The target was bacterial small ribosomal subunit protein bS20: MKKSKSVLKRVRQSEQRRLQNRSNVSRYKTEIKKLEHLIEEKNAEAARATLPSVVATIDKAASKQALSKNSASRKKSSLTRRVNSLA

The starting nanobody, numbered sequentially along its chain, was: QVQLQESGGGLVQAGGSLRLSCAASGSTSSIDWMGWYRQAPGKEREQVAGIESDGYIDYADSVKGRFTISRDNDTVYLQMNSLKPEDTAVYYCAADAEDPEYGGGYIEYWGQGTQVTVSS

Structure prediction before any mutation:
Amino acid sequence: MKKSKSVLKRVRQSEQRRLQNRSNVSRYKTEIKKLEHLIEEKNAEAARATLPSVVATIDKAASKQALSKNSASRKKSSLTRRVNSLA
Amino acid sequence: QVQLQESGGGLVQAGGSLRLSCAASGSTSSIDWMGWYRQAPGKEREQVAGIESDGYIDYADSVKGRFTISRDNDTVYLQMNSLKPEDTAVYYCAADAEDPEYGGGYIEYWGQGTQVTVSS
Repeated sequence: MKKSKSVLKRVRQSEQRRLQNRSNVSRYKTEIKKLEHLIEEKNAEAARATLPSVVATIDKAASKQALSKNSASRKKSSLTRRVNSLA
Repeated sequence: QVQLQESGGGLVQAGGSLRLSCAASGSTSSIDWMGWYRQAPGKEREQVAGIESDGYIDYADSVKGRFTISRDNDTVYLQMNSLKPEDTAVYYCAADAEDPEYGGGYIEYWGQGTQVTVSS
């Protein structure tokens, strides 16, 4: 059975959105891991300097639906608290 | 992809204790965070406690020193001591886990909730 042109177009568009989300997901997970490493090293200066860009990356990922808004808020709050505790 | 089942709620007198349990099933290896929320009638849902996959724990100020969160594999526990009437709420287990529809990004999953009632 041949699929209509409109069905094939929607399938192609859905796959493109999934691939774009994989890229967006990889980006924010990479940035989070970098900051978590600085926290583990107790490198307060570098962690504090890096936190704003990681928060922005998480926010951008949430706006692109690469993670839920609640998960984004929770992760930002956790990272901020952990960085602030480094004194 | 993740299912959460709470248990351990009930009625208890002020000053008493309860232990809530939440068993996770499904794609549990992708869980990044598990925790507890509560919602009293007419109030907004609020986070009570959470534990990250690396063991980092956070508590709401209103429960620090009285509540303890712990995790054993795919089960999270909330030990609630020195309970007060203001702790009366439906307690929900929650988790952040990966979802293929989000390209492997984290979304939140919720349990059905368990009622905790603290009488004076």

All structures here were computed, so every effect on binding is a prediction, not a measurement.

## Variant 1

E52Q, D96I and G104Q changed two nanobody loops. Glu52 had formed salt bridges with target Lys75 and Arg82, Asp96 had held target Ser71 and Arg74, and the Gly104 backbone had hydrogen-bonded to target Lys29. Predicted affinity fell sharply, and no reliable binding pose emerged. Removing two acids from such a basic site was a plausible cause.

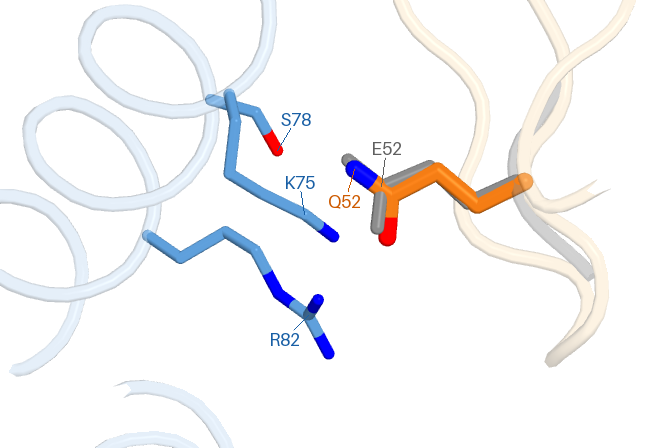
E52Q overlaid on the earlier pose, with the old side chain gray, the new one orange, and target Lys75, Ser78 and Arg82 blue. The close-ups each come from a single predicted structure, whose polar contacts are dashed; the text goes by what most predictions agree on, which may be fewer bonds.

## Variant 2

W33I, D54M and D58N replaced a tryptophan lying against target Arg74 and two aspartates paired with target Arg82 and Arg81. The variant was predicted to bind far more weakly and could not be placed with confidence. Three arginines had lost their original partners together, so the blame could not be divided.

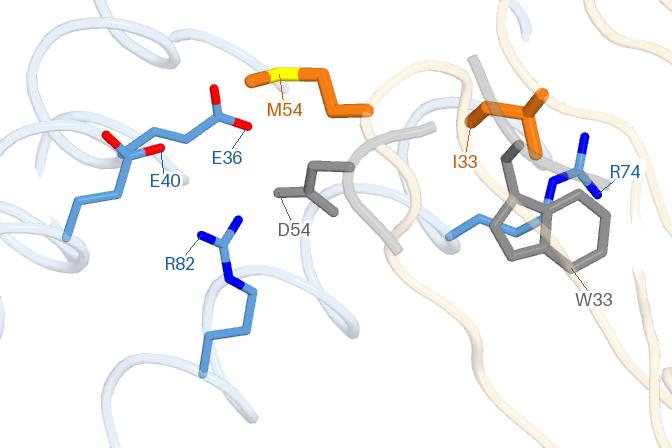
D54M and W33I with target Glu36, Glu40, Arg74 and Arg82.

## Variant 3

W33E and Y56L removed the rings resting on target Arg74 and Arg82, while G104D altered the glycine bonded to target Lys29. The set was expected to hurt badly, and it yielded no convincing complex. Extra negative charge apparently could not compensate for losing aromatic packing, glycine flexibility or both.

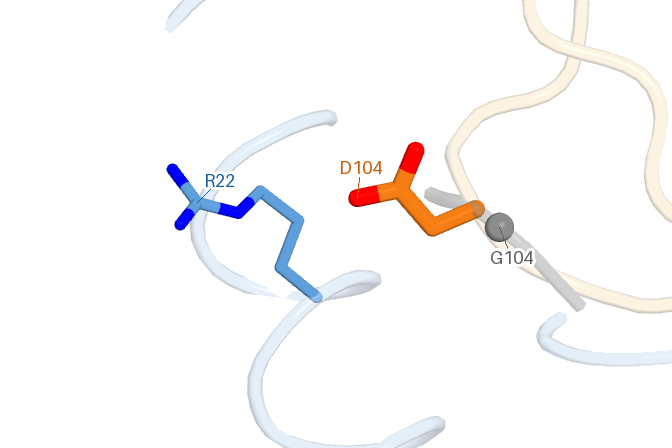
G104D overlaid on the earlier pose, with target Arg22.

## Variant 4

D54I replaced the CDR2 aspartate paired with target Arg82, and Y102R the CDR3 tyrosine lying against target Gln65. Predicted affinity rose, making this the incumbent, the design to beat. Ile54 packed against Arg82, and the Arg102 backbone hydrogen-bonded to target Asn21. Binder Gln47 also bonded to target Arg74, while target Arg81 switched its salt bridge from binder Asp58 to Glu52. The new hydrogen bonds may have helped, but neither mutation was tested alone.

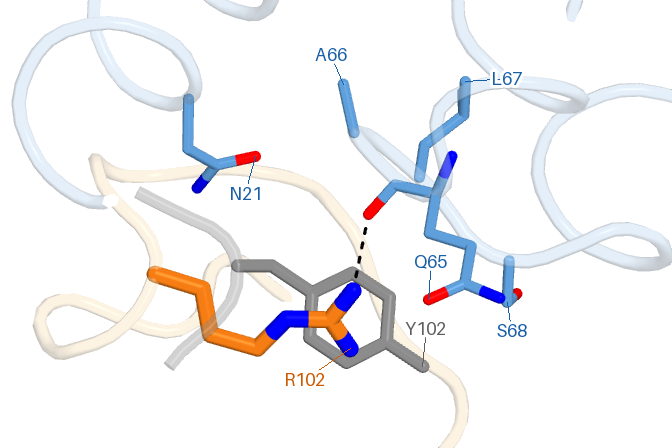
Y102R with target Asn21 and Gln65 through Ser68.

## Variant 5

D96E lengthened the acid engaging target Ser71 and Arg74. Y106W enlarged a tyrosine that touched target Lys29 and Lys75 and made backbone bonds to target Tyr28 and Ser68. Predicted affinity dropped steeply, leaving no dependable pose. Both mutations kept the chemical class, so added size was the likelier problem.

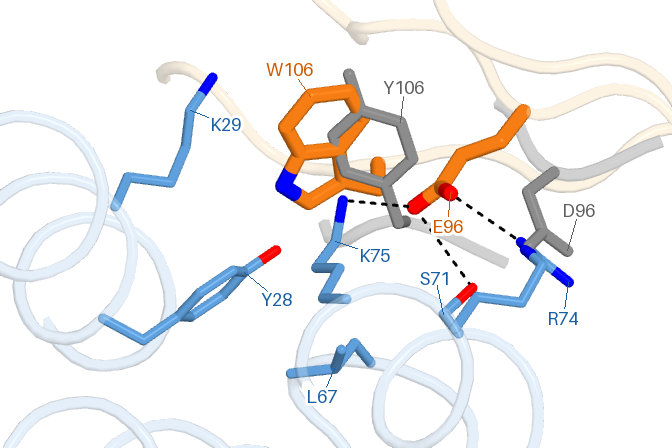
Y106W and D96E with target Tyr28, Lys29, Ser71, Arg74 and Lys75.

## Variant 6

Y56Q, G105V and Y106L replaced a tyrosine on target Arg81, a glycine grazing target Val25, Tyr28 and Ala66, and the tyrosine against target Lys29 and Lys75. This variant was predicted to bind more tightly and became the incumbent.

Val105 packed against target Asn21 and Ala66, while Leu106 lay on target Leu67 and made a main-chain hydrogen bond with Ala66. Gln56 only brushed the target, and binder Asp58 regained its salt bridge to Arg81. The two aliphatic side chains probably suited this nonpolar stretch of target loop, although their contributions were not isolated.

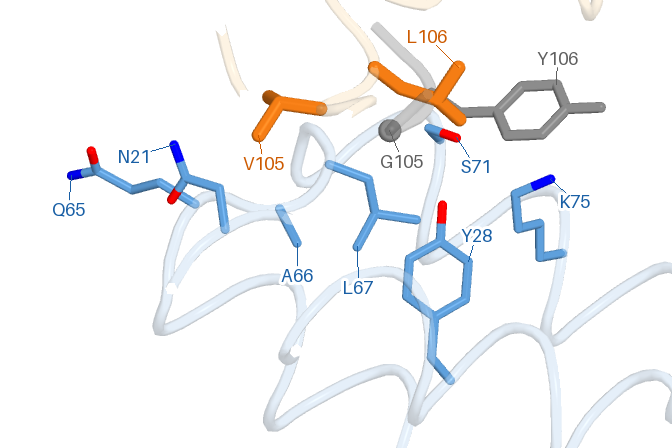
Y106L and G105V with target Asn21, Tyr28, Ala66 and Leu67.

## Variant 7

S30G, I54S and Y109Q changed one residue in each CDR. None had a lasting target contact, Ile54 having lost its hold on target Arg82. Predicted affinity was essentially unchanged, and the incumbent stayed. The replacements made no stable contacts either, which probably explained the indifference.

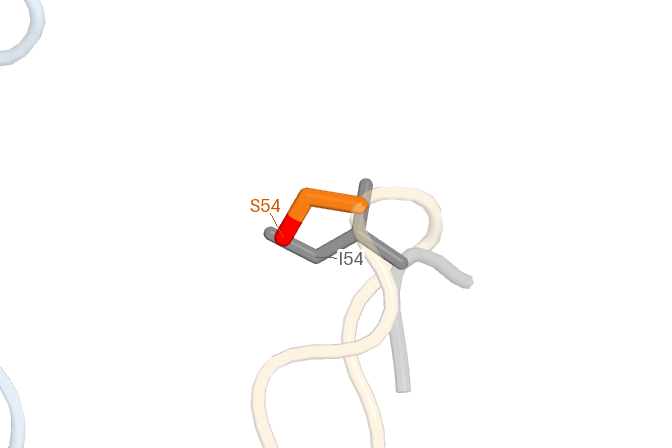
I54S, with no target residue close enough to draw.

## Variant 8

I54S and Y109Q returned with A97P, at another position without a persistent target contact. The combination was expected to help, and all three mutations entered the incumbent. None engaged the target steadily, but binder Asp58 gained a hydrogen bond to target Ser78, and binder Glu52 moved near the like-charged target Glu36. Comparison with the previous variant suggested that proline usefully stiffened the base of CDR3, although S30G also differed between them.

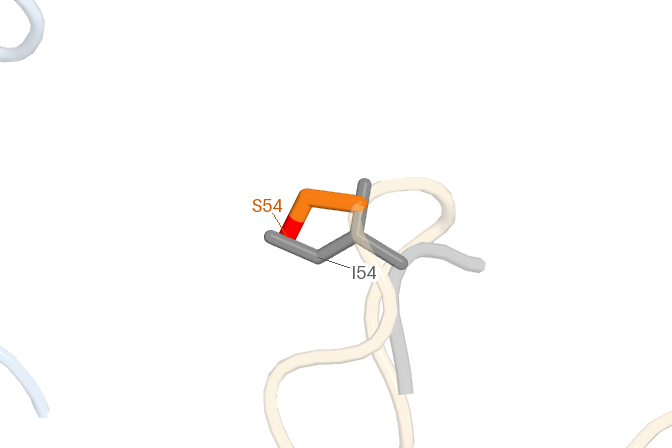
I54S, shown without any nearby target residue.

## Variant 9

E52G removed the acid near target Glu36, D96Y replaced the one holding target Ser71 and Arg74, and G104T enlarged a glycine skimming target Val25. Binding was predicted to be much weaker, with no trustworthy pose. Any relief of repulsion was presumably outweighed by the lost salt bridge or crowding in CDR3.

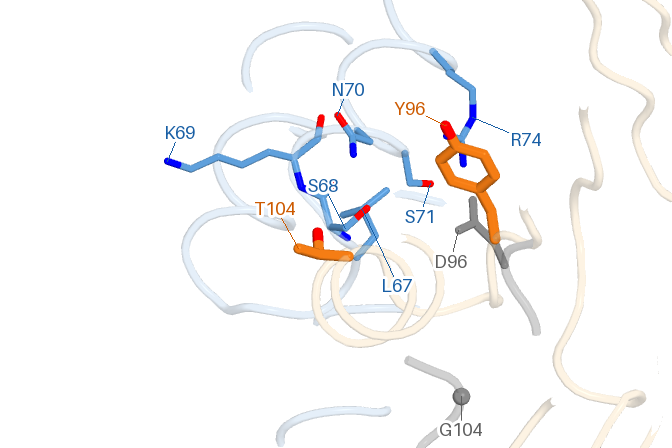
D96Y and G104T overlaid on the earlier pose, with target Leu67 through Ser71 and Arg74.

## Variant 10

D96E lengthened the acid at target Ser71 and Arg74, E108D shortened the one at target Ser68 and Asn70, and V105G removed the side chain on target Asn21 and Ala66. Predicted affinity fell a long way. Both acids kept their polar partners, and Glu96 even added contacts, but positions 105 and 108 lost their packing. That loss may have mattered more than the preserved hydrogen bonds.

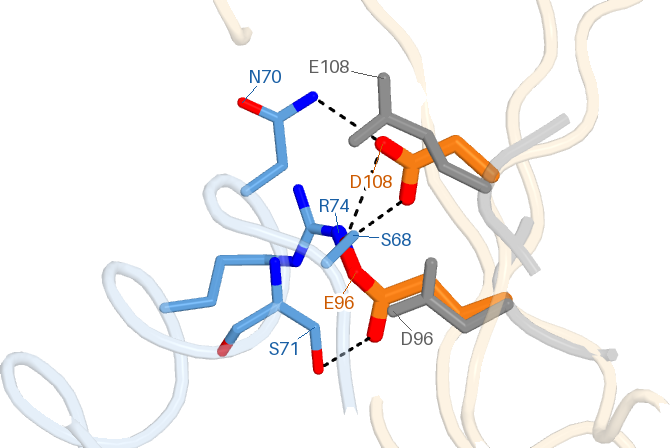
D96E and E108D with target Ser68, Asn70, Ser71 and Arg74.

## Variant 11

W33Y changed the ring on target Arg74, while P100D and G104K put charges where the binder had only grazed target Arg18 and Val25. Together they were expected to hurt greatly. Tyr33 still met Arg74 and Asp100 paired with target Lys29, but the pose shifted, and binder Arg102 and Val105 both lost target Asn21. Replacing a proline and a glycine probably reshaped the loop.

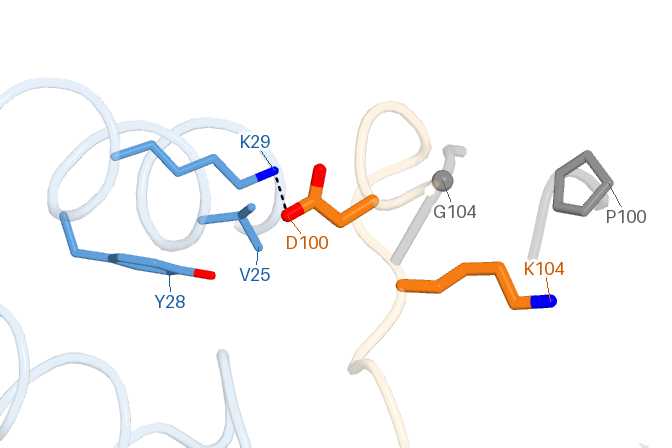
P100D and G104K with target Val25, Tyr28 and Lys29, the old binder overlaid on the new pose.

## Variant 12

D58E and D96E extended the acids paired with target Arg81 and Arg74, and G103K replaced a glycine lying lightly along the target helix from Arg18 to Val25. The variant was predicted to bind far more weakly. Both salt bridges survived, but Lys103 made only glancing contact, and binder Arg102 and Val105 again lost target Asn21. The lysine may have displaced the loop tip, though the longer acids could also have contributed.

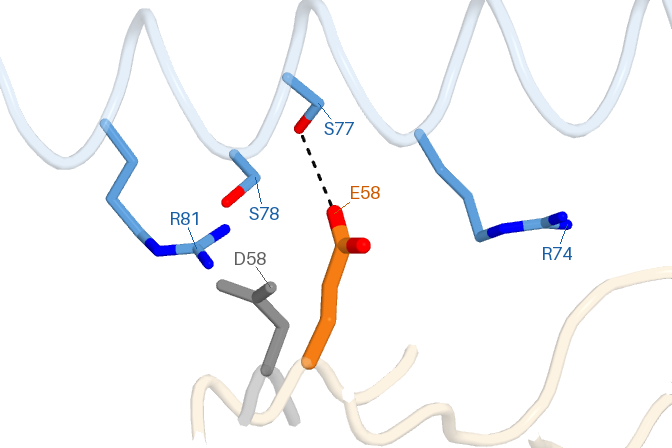
D58E with target Arg74, Ser77, Ser78 and Arg81.

## Variant 13

R102D reversed the charge of the residue whose backbone held target Asn21, and L106I moved the branch point of the side chain on target Leu67. Predicted affinity fell. Both positions nevertheless kept their contacts, and Asp102 added a salt bridge to target Arg17 and another bond to Asn21. The contacts did not explain the decline.

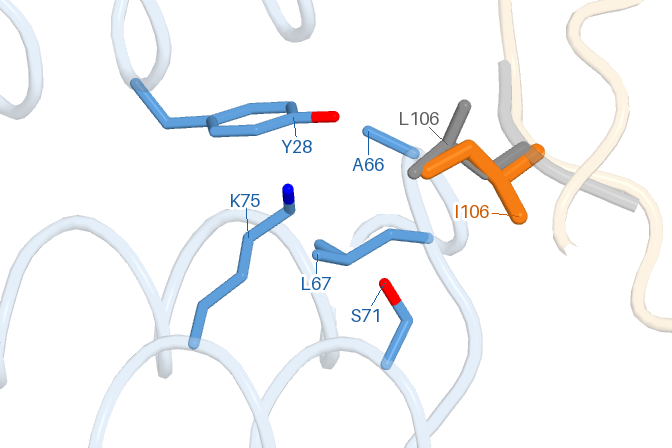
L106I with target Tyr28, Ala66, Leu67, Ser71 and Lys75.

## Variant 14

Q56Y, G103Y and L106F introduced three rings. Gln56 by now rested on target Arg82, Gly103 skirted the helix around target Asn21, and Leu106 lay on target Leu67. Much weaker binding was predicted, and the nanobody found no well-defined position. The added bulk may not have fitted.

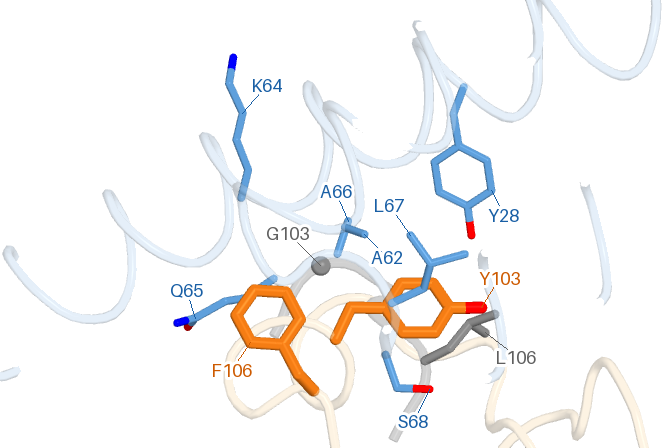
L106F and G103Y overlaid on the earlier pose, with target Tyr28, Ala62 and Lys64 through Ser68.

## Variant 15

R102K and L106F made conservative swaps at the residues holding target Asn21 and target Ala66 and Leu67, respectively. The pair was expected to hurt substantially. Those contacts all persisted, while target Lys75 traded binder Asp32 for Glu52 as its partner. A subtler misfit was possible, but no contact change clearly accounted for so large a loss.

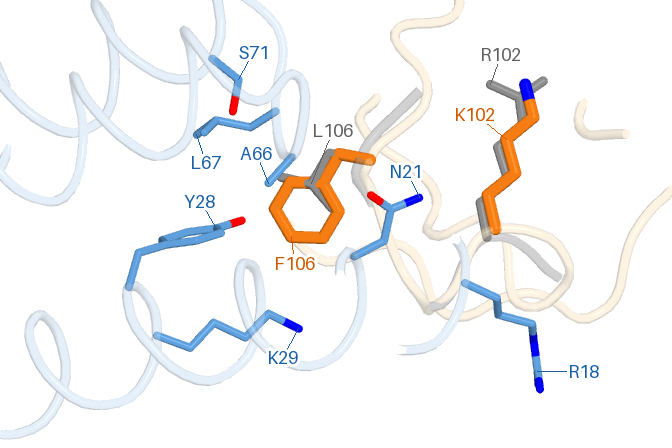
L106F and R102K with target Arg18, Asn21, Tyr28, Ala66 and Leu67.

## Variant 16

Q56Y and R102Y restored the starting tyrosines at positions touching target Arg82 and Asn21, alongside S30G, where serine had no stable contact. Predicted affinity fell markedly. Tyr56 spread across target Ser78, Arg81 and Arg82, and Tyr102 kept the backbone bond, but binder Asp58 lost its bond to Ser78. The ring at 56 may have disturbed that neighbor, though this seemed at best a partial explanation.

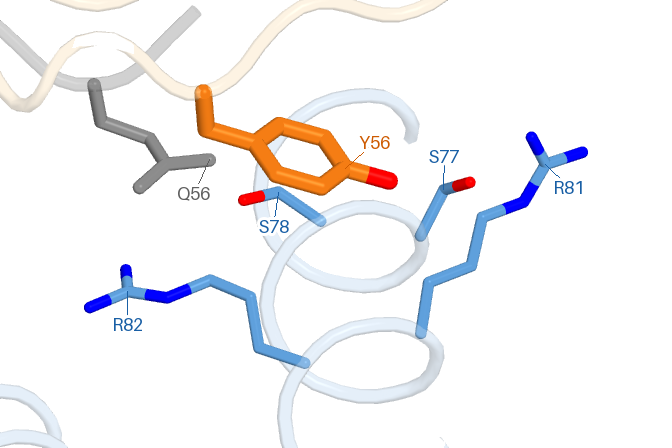
Q56Y with target Ser77, Ser78, Arg81 and Arg82.

## Variant 17

D96N neutralized the acid at target Ser71 and Arg74, E108Q did likewise at target Ser68 and Asn70, and G104L enlarged the glycine near target Val25. The result was predicted to bind much more weakly. In a shifted pose, both amides hydrogen-bonded to Arg74, and Leu104 took over the packing on target Ala66 from binder Val105. Losing the salt bridge and rearranging the loop were both plausible costs.

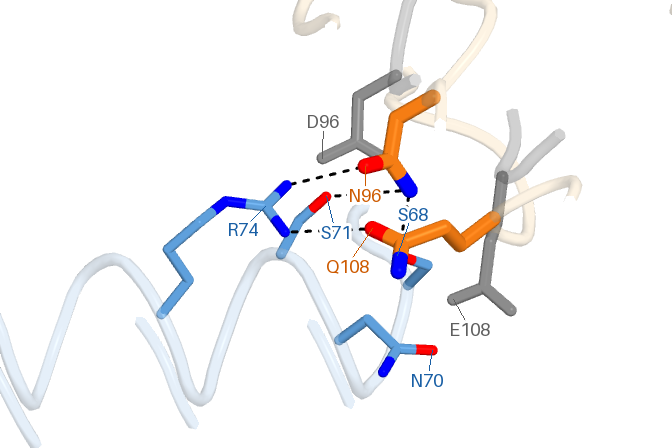
E108Q and D96N with target Ser68, Asn70, Ser71 and Arg74.

## Variant 18

G103P, V105P and L106R replaced the glycine beside the target helix and the two side chains covering target Asn21, Ala66 and Leu67. A large fall in predicted affinity followed. The binder moved, with Pro103 against target Arg17 and Asn21, Pro105 on target Gln65, and Arg106 bonded to Asn21. Binder Glu108 lost its packing on target Ser68 and Asn70. The prolines may have imposed an unsuitable loop shape.

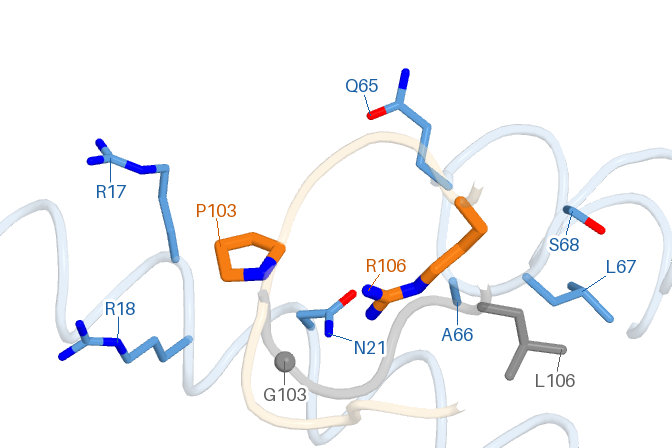
L106R and G103P with target Arg17, Asn21, Leu67 and Ser68, the old binder overlaid on the new pose.

## Variant 19

Q56Y and P97A reverted the glutamine on target Arg82 and a proline with no lasting contact. This variant was predicted to bind more weakly. Tyr56 packed against target Ser78 and Arg82, and Ser78 switched its hydrogen bond from binder Asp58 to Glu52. Binder Glu108 also lost its packing on target Ser68. This fitted a structural role for Pro97, a penalty for Tyr56, or both.

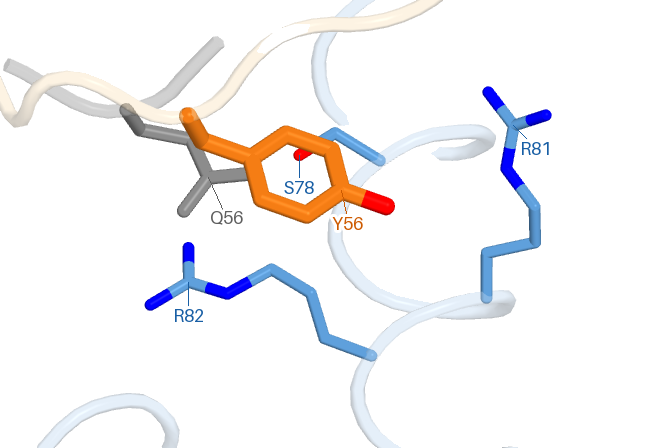
Q56Y with target Ser78, Arg81 and Arg82.

## What the target wants

Variant 8 was the best design overall, predicted to bind far more tightly than the start through a confidently modeled interface. It carried D54S, Y56Q, A97P, Y102R, G105V, Y106L and Y109Q: QVQLQESGGGLVQAGGSLRLSCAASGSTSSIDWMGWYRQAPGKEREQVAGIESSGQIDYADSVKGRFTISRDNDTVYLQMNSLKPEDTAVYYCAADPEDPERGGVLIEQWGQGTQVTVSS

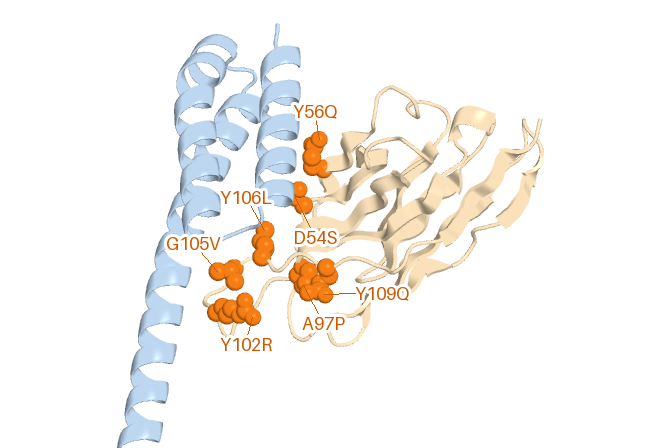
The final complex, with the target pale blue, the binder pale orange and side chains differing from the start as orange spheres.

The predictions favored precisely placed acids against this basic target: binder Asp32 at Lys75, Asp58 at Ser78 and Arg81, Asp96 at Ser71 and Arg74, and Glu98 at Lys29. Target Arg74 was a hub, also held by binder Trp33, Tyr37 and Gln47. Binder Glu108 engaged target Ser68 and Asn70, and binder Gln56 rested on target Arg82.

In CDR3, they favored aliphatic Val105 and Leu106 against target Asn21, Ala66 and Leu67, with Arg102 bonding through its backbone to Asn21 and Pro97 probably supporting the loop.

They argued against replacing binder Asp96, even with glutamate, giving Gly103 or Gly104 a side chain, or exchanging Trp33, Arg102 or Leu106. Every such variant lost predicted affinity, although always alongside other mutations. Extra salt bridges did not rescue the variants that made them, so the predictions appeared to favor charge complementarity only together with a well-fitting CDR3.